Interviewer: The target is the bacterial ribonuclease VapC: MIIDTSALIAVLTGEEGSEALVEAIVAERGGIPAPAMVEFVRVASNQRFGLRAEAEDMLAKFERRGCATLAFTHDHARIANEAEPLYGSGNGNGGPLNLLDLMVYAVARERGEPLLCTGKDFAVTDIALHKASRPW

The starting antibody Fv, numbered sequentially along each chain, is: VH: EVQLVESGAEVKKPGSSVKVSCKASGGTFSGKFISWVRQAPGQGLEWMGRILPSRGKTRYAQKFQGRVTITADESTSTAYMELSSLRSEDTAVYYCARIDAGPSDDDKEYWGQGTTVTVSS VL: QSALTQPASVSGSLGQSVTISCTGTSSDVENLGNPSWYQQHPGKAPNLMIYDNKRQSGVSNRFSGSKSGNTASLTISGLQAEDEADYYCSSYLPAGRKVFGGGTKLTVL

Designer: All structures and changes in binding here are predictions, not measurements.

Interviewer: Heavy-chain R55, in CDR-H2, hydrogen-bonds to the backbone of target V11 and L12. What does R55K do?

Designer: It is predicted to be neutral, so the starting design remains the parent. Lysine keeps the bond to V11 but not L12, while heavy-chain A101 gains contact with target F49. Another long, positive side chain seems an adequate stand-in.

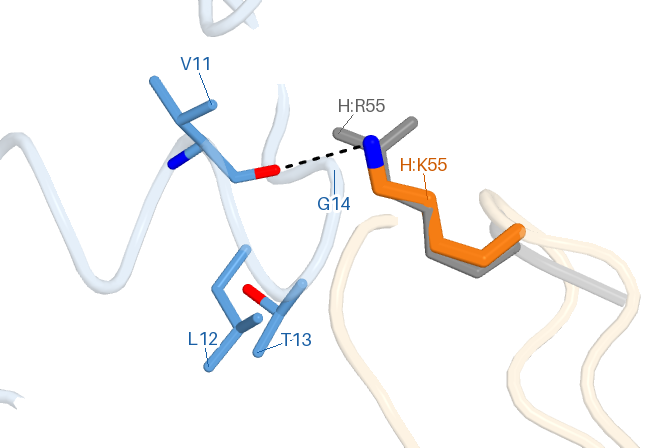
Heavy-chain R55K beside target V11, L12, T13 and G14, with the old side chain gray, the new one orange and the target's residues blue. The close-ups each come from a single predicted structure, whose polar contacts are dashed; only those that persist from model to model count as bonds in the text.

Interviewer: Light-chain Y92, in CDR-L3, rests against target Q47 and R48. How does Y92M fare?

Designer: The mutant comes out far behind in the prediction. It has no reliable binding pose, so its contacts are unknown. A flexible methionine probably cannot replace the broad, flat surface that tyrosine offers this target loop.

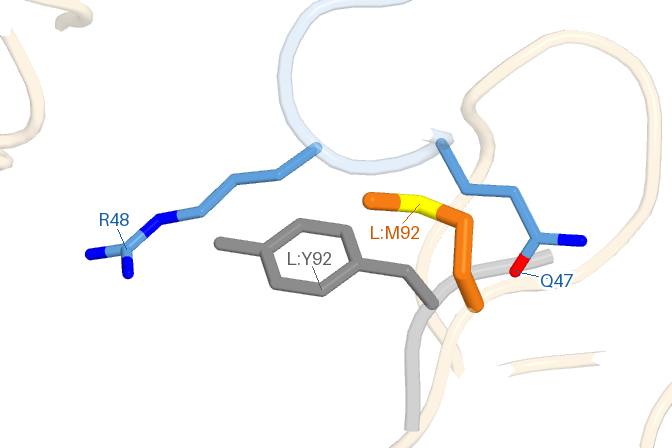
Light-chain Y92M, laid onto the parent's pose, with target Q47 and R48.

Interviewer: Heavy-chain L52, in CDR-H2, only grazes target T13 and L51. What about L52F?

Designer: That is a large predicted loss, and the antibody cannot be placed on the target with confidence. The ring may be too bulky for the space that leucine occupies.

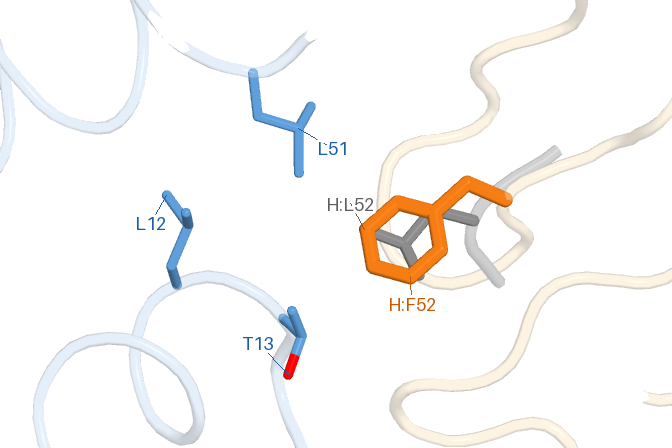
Heavy-chain L52F with target L12, T13 and L51.

Interviewer: And heavy-chain L52S, at the same lightly contacting position?

Designer: It is also predicted to be strongly deleterious, again without a dependable pose. With both a larger aromatic and a small polar residue disfavored, the site seems to need a medium-sized hydrophobic one, perhaps to support the loop.

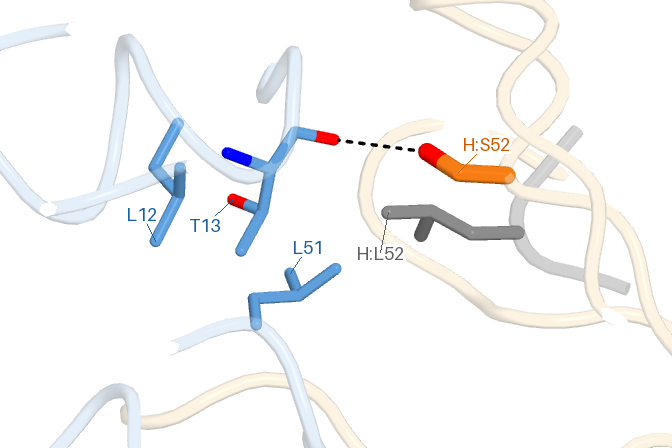
Heavy-chain L52S with target L12, T13 and L51.

Interviewer: Light-chain A95, in CDR-L3, brushes target Q47. What happens with A95H?

Designer: The prediction is essentially unchanged, and the parent stays. Histidine makes only glancing contact with target Q47 and G50, which suggests there is room here but little for a ring to grip.

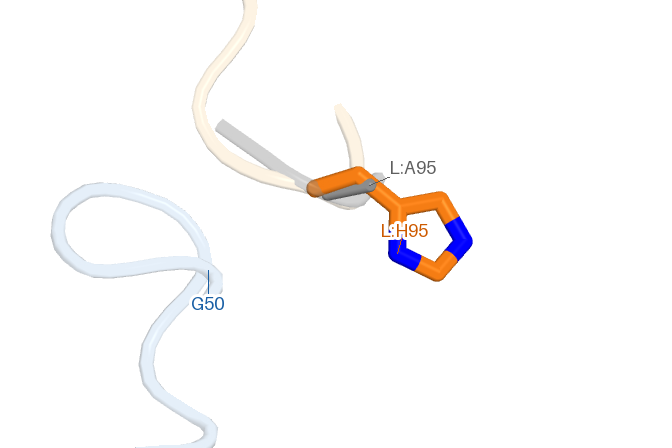
Light-chain A95H with target G50.

Interviewer: Heavy-chain R50, in CDR-H2, hydrogen-bonds to the backbone of target R48 and F49. How does R50I compare?

Designer: It comes out behind in the prediction, with its placement uncertain. Isoleucine's side chain cannot donate hydrogen bonds, so the substitution likely releases a hold on the backbone of that target loop.

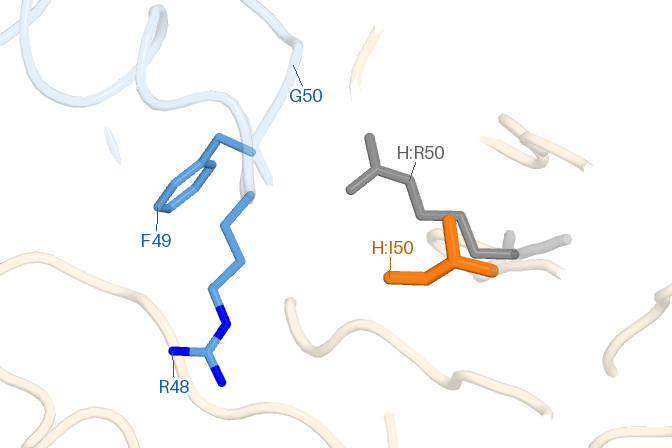
Heavy-chain R50I with target R48, F49 and G50.

Interviewer: Light-chain L93, in CDR-L3, has marginal contact with target Q47. What does L93Q give?

Designer: It gives neither a predicted gain nor a loss, and is not carried forward. Glutamine only skims Q47 too, so this side chain probably contributes little to the interface.

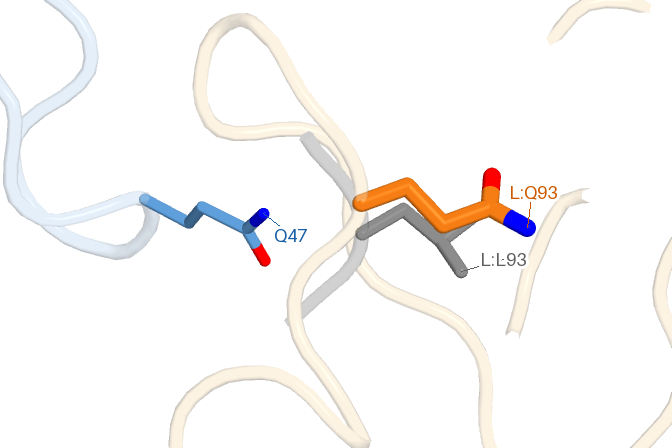
Light-chain L93Q with target Q47.

Interviewer: Heavy-chain F33, in CDR-H1, lies against target F49, while heavy-chain R50 bonds to the backbone of target R48 and F49. What about F33Y+R50Y?

Designer: The pair brings a large predicted loss, and no convincing pose emerges. Losing arginine's bonds and crowding the space around target F49 are both plausible causes, but the effects of the two substitutions cannot be separated.

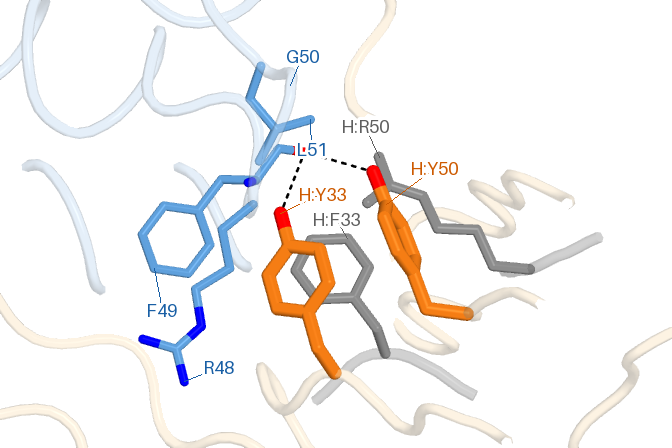
Heavy-chain F33Y+R50Y with target R48, F49, G50 and L51.

Interviewer: Back at light-chain A95, with its faint contact to target Q47, what does A95E do?

Designer: It is predicted to be beneficial, and this mutant becomes the parent. Glutamate merely grazes target G50, so direct contacts do not explain the gain. A longer-range effect of its negative charge is one possibility.

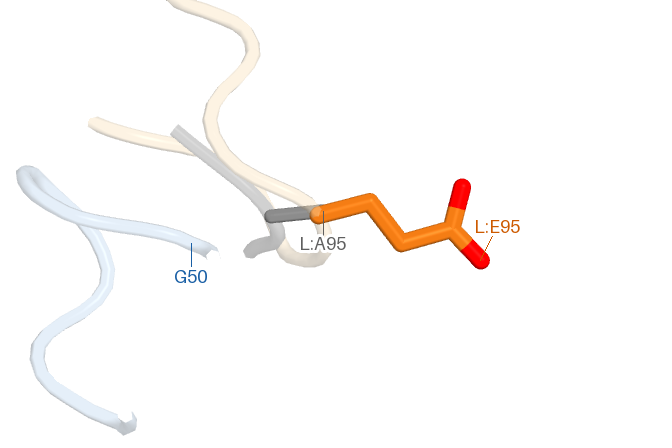
Light-chain A95E with target G50.

Interviewer: In this parent, heavy-chain A101 of CDR-H3 sits against target F49. How does A101V fare?

Designer: It comes out level in the prediction, so alanine stays. Valine contacts target R48 as well as F49, but the added hydrophobic surface apparently brings no net benefit.

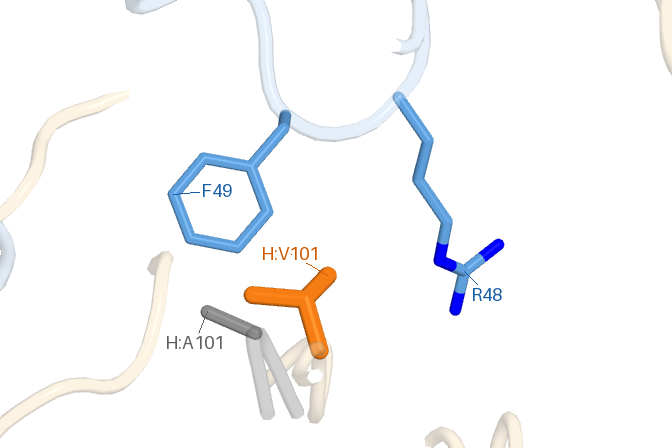
Heavy-chain A101V with target R48 and F49.

Interviewer: Light-chain E95 just reaches target G50. What follows from E95N?

Designer: A predicted loss follows, so glutamate is kept. Asparagine has no consistent contact with the target. Elsewhere, heavy-chain K57 stops packing against target E54, while heavy-chain S30 gains a hydrogen bond to the backbone of target E16. Glutamate's lead over alanine, histidine and asparagine fits a role for charge without proving it.

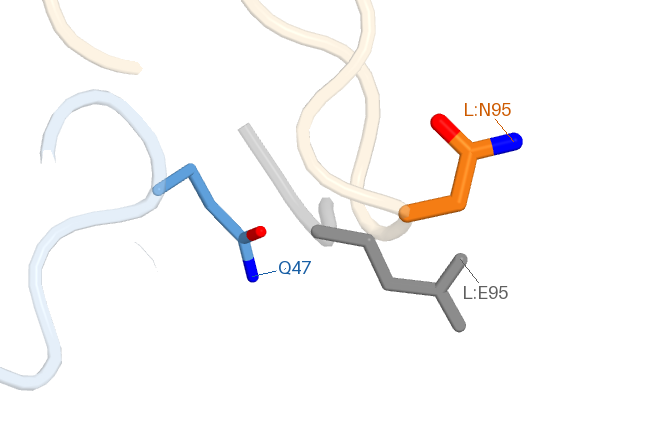
Light-chain E95N with target Q47, the parent laid onto the mutant's pose.

Interviewer: What if heavy-chain A101, lying against target F49, is changed by A101G?

Designer: That is predicted to be neutral, and the parent is unchanged. Glycine hardly reaches F49, but heavy-chain E109 gains a salt bridge with target R48, and heavy-chain S30 bonds to the backbone of target E16. With glycine, alanine and valine all comparable, the exact size of a small residue seems unimportant here.

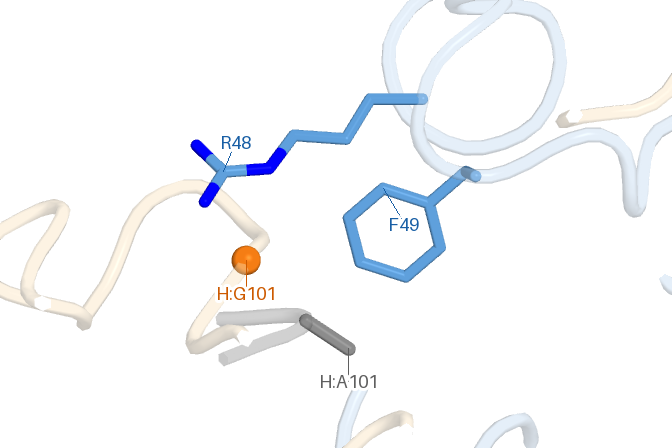
Heavy-chain A101G with target R48 and F49.

Interviewer: Light-chain Y51, in the framework, packs against target R48 and hydrogen-bonds to it, and light-chain Y92 contacts target Q47 and R48. What about Y51D+Y92K?

Designer: This mutant falls far behind in the prediction and has no trustworthy pose. Stripping aromatic surface from around R48 is a likely cause. Since replacing Y92 alone with methionine is already very costly, the pair says little about Y51 itself.

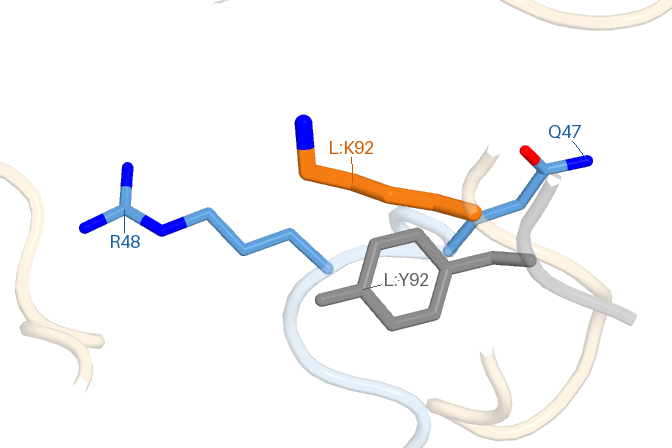
Light-chain Y92K with target Q47 and R48.

Interviewer: Heavy-chain F33 meets target F49. What is the effect of F33A alone?

Designer: It is predicted to be strongly deleterious, leaving the arrangement of the complex uncertain. Cutting the ring back to a methyl group probably deprives F49 of a hydrophobic partner and leaves a cavity.

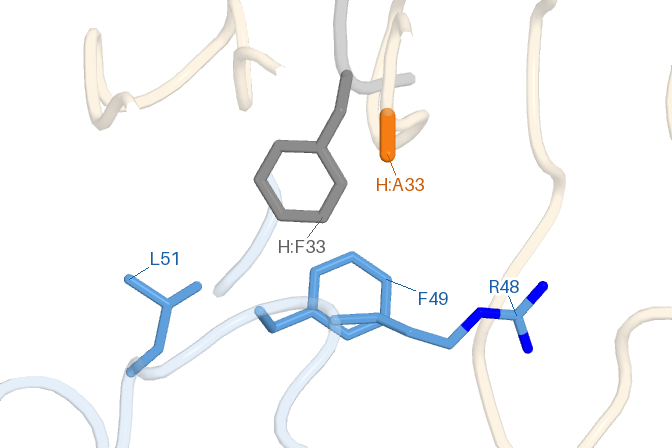
Heavy-chain F33A with target R48, F49 and L51.

Interviewer: Heavy-chain K57, in CDR-H2, packs against target E54 and forms a salt bridge with it. Heavy-chain P103, in CDR-H3, touches target I9, V43 and F49 in the starting design but has no persistent contact in the parent. How does K57V+P103Y fare?

Designer: It comes out ahead in the prediction and becomes the parent. Valine gives up the salt bridge and only brushes target L51 and E54. Tyrosine settles against target S6, I9 and V43 and hydrogen-bonds to target E39. A ring with a polar tip suits that helical patch and may drive the gain, though neither substitution is assessed alone.

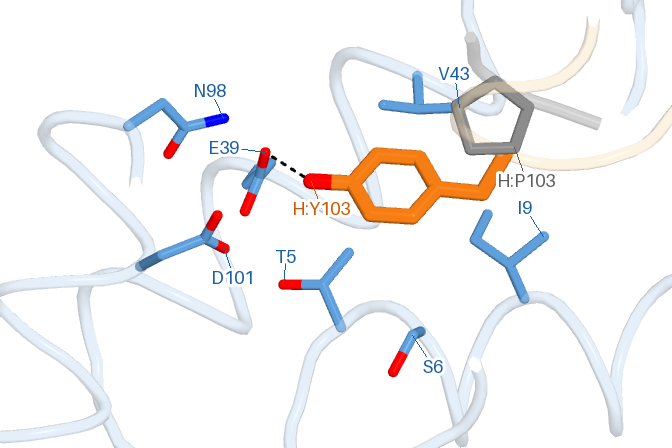
Heavy-chain P103Y with target residues including S6, I9, E39 and V43.

Interviewer: Heavy-chain D107, in CDR-H3, forms a salt bridge with target R48. What does D107Y do?

Designer: It yields a large predicted gain, making this mutant the parent. Tyrosine packs against R48, while light-chain Y51 ceases to. A backbone hydrogen bond to R48 is lost from heavy-chain D100 and gained from heavy-chain A101, and heavy-chain S30 now rests on target E16. Arginine's flat end and long stem pair well with aromatic rings, which here may be worth more than the charge pair.

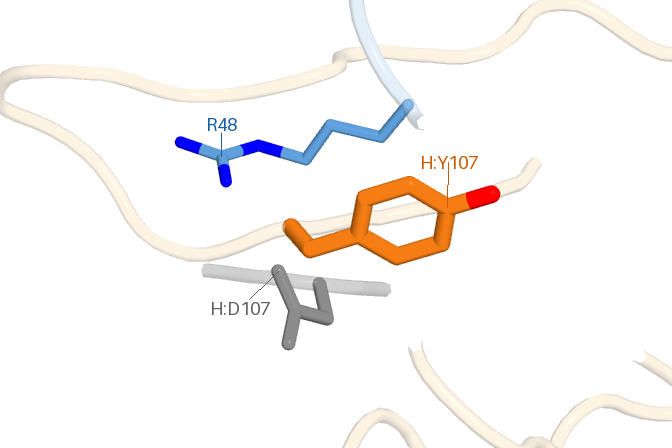
Heavy-chain D107Y with target R48.

Interviewer: Heavy-chain G102, in CDR-H3, makes a backbone hydrogen bond to target R48. What about G102N?

Designer: It is predicted to be deleterious, so glycine stays. That bond survives, but heavy-chain A101 loses its bond to R48, heavy-chain Y107 its packing on R48, and heavy-chain F33 its packing on target L51. Adding a side chain may distort a loop shape that glycine permits.

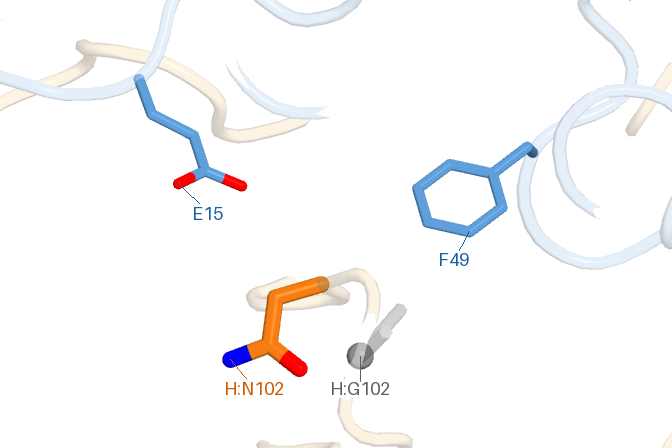
Heavy-chain G102N with target E15 and F49.

Interviewer: Which design ranks highest overall?

Designer: The one combining light-chain A95E with heavy-chain K57V+P103Y+D107Y comes out far ahead of the start in the prediction, with a confidently modelled interface. Its sequence is: VH: EVQLVESGAEVKKPGSSVKVSCKASGGTFSGKFISWVRQAPGQGLEWMGRILPSRGVTRYAQKFQGRVTITADESTSTAYMELSSLRSEDTAVYYCARIDAGYSDDYKEYWGQGTTVTVSS VL: QSALTQPASVSGSLGQSVTISCTGTSSDVENLGNPSWYQQHPGKAPNLMIYDNKRQSGVSNRFSGSKSGNTASLTISGLQAEDEADYYCSSYLPEGRKVFGGGTKLTVL

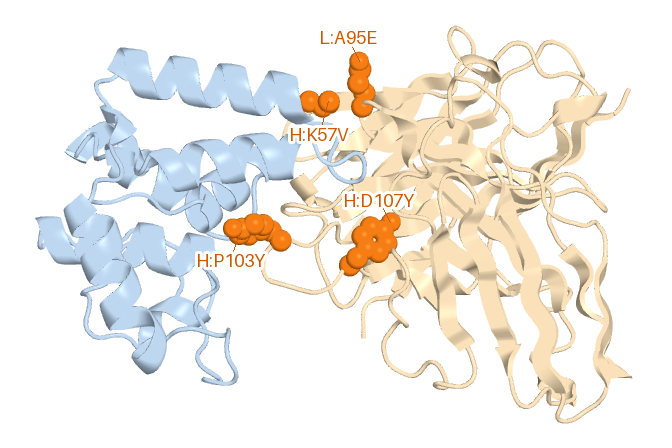
The whole final complex, with the target pale blue, the antibody pale orange and the side chains that differ from the start as orange spheres.

Interviewer: What does this target want from a binder?

Designer: The predictions favor aromatic side chains around the target loop from Q47 to F49: heavy-chain F33 against F49, light-chain Y92 against Q47 and R48, and heavy-chain Y107 against R48. Heavy-chain Y103, favored together with V57, extends the interface onto the target's helices.

They also favor hydrogen-bond donors facing the target's backbone, with arginine at heavy-chain 50 and either arginine or lysine at heavy-chain 55. Among the residues compared, leucine is preferred at heavy-chain 52, glycine at heavy-chain 102 and glutamate at light-chain 95, while light-chain 93 and heavy-chain 101 tolerate the substitutions tried.

The predictions argue against removing the rings at heavy-chain 33 or light-chain 92, giving up heavy-chain R50, or putting asparagine at heavy-chain 102. They also caution against treating a faint contact as a free position, since heavy-chain L52 accepts neither phenylalanine nor serine.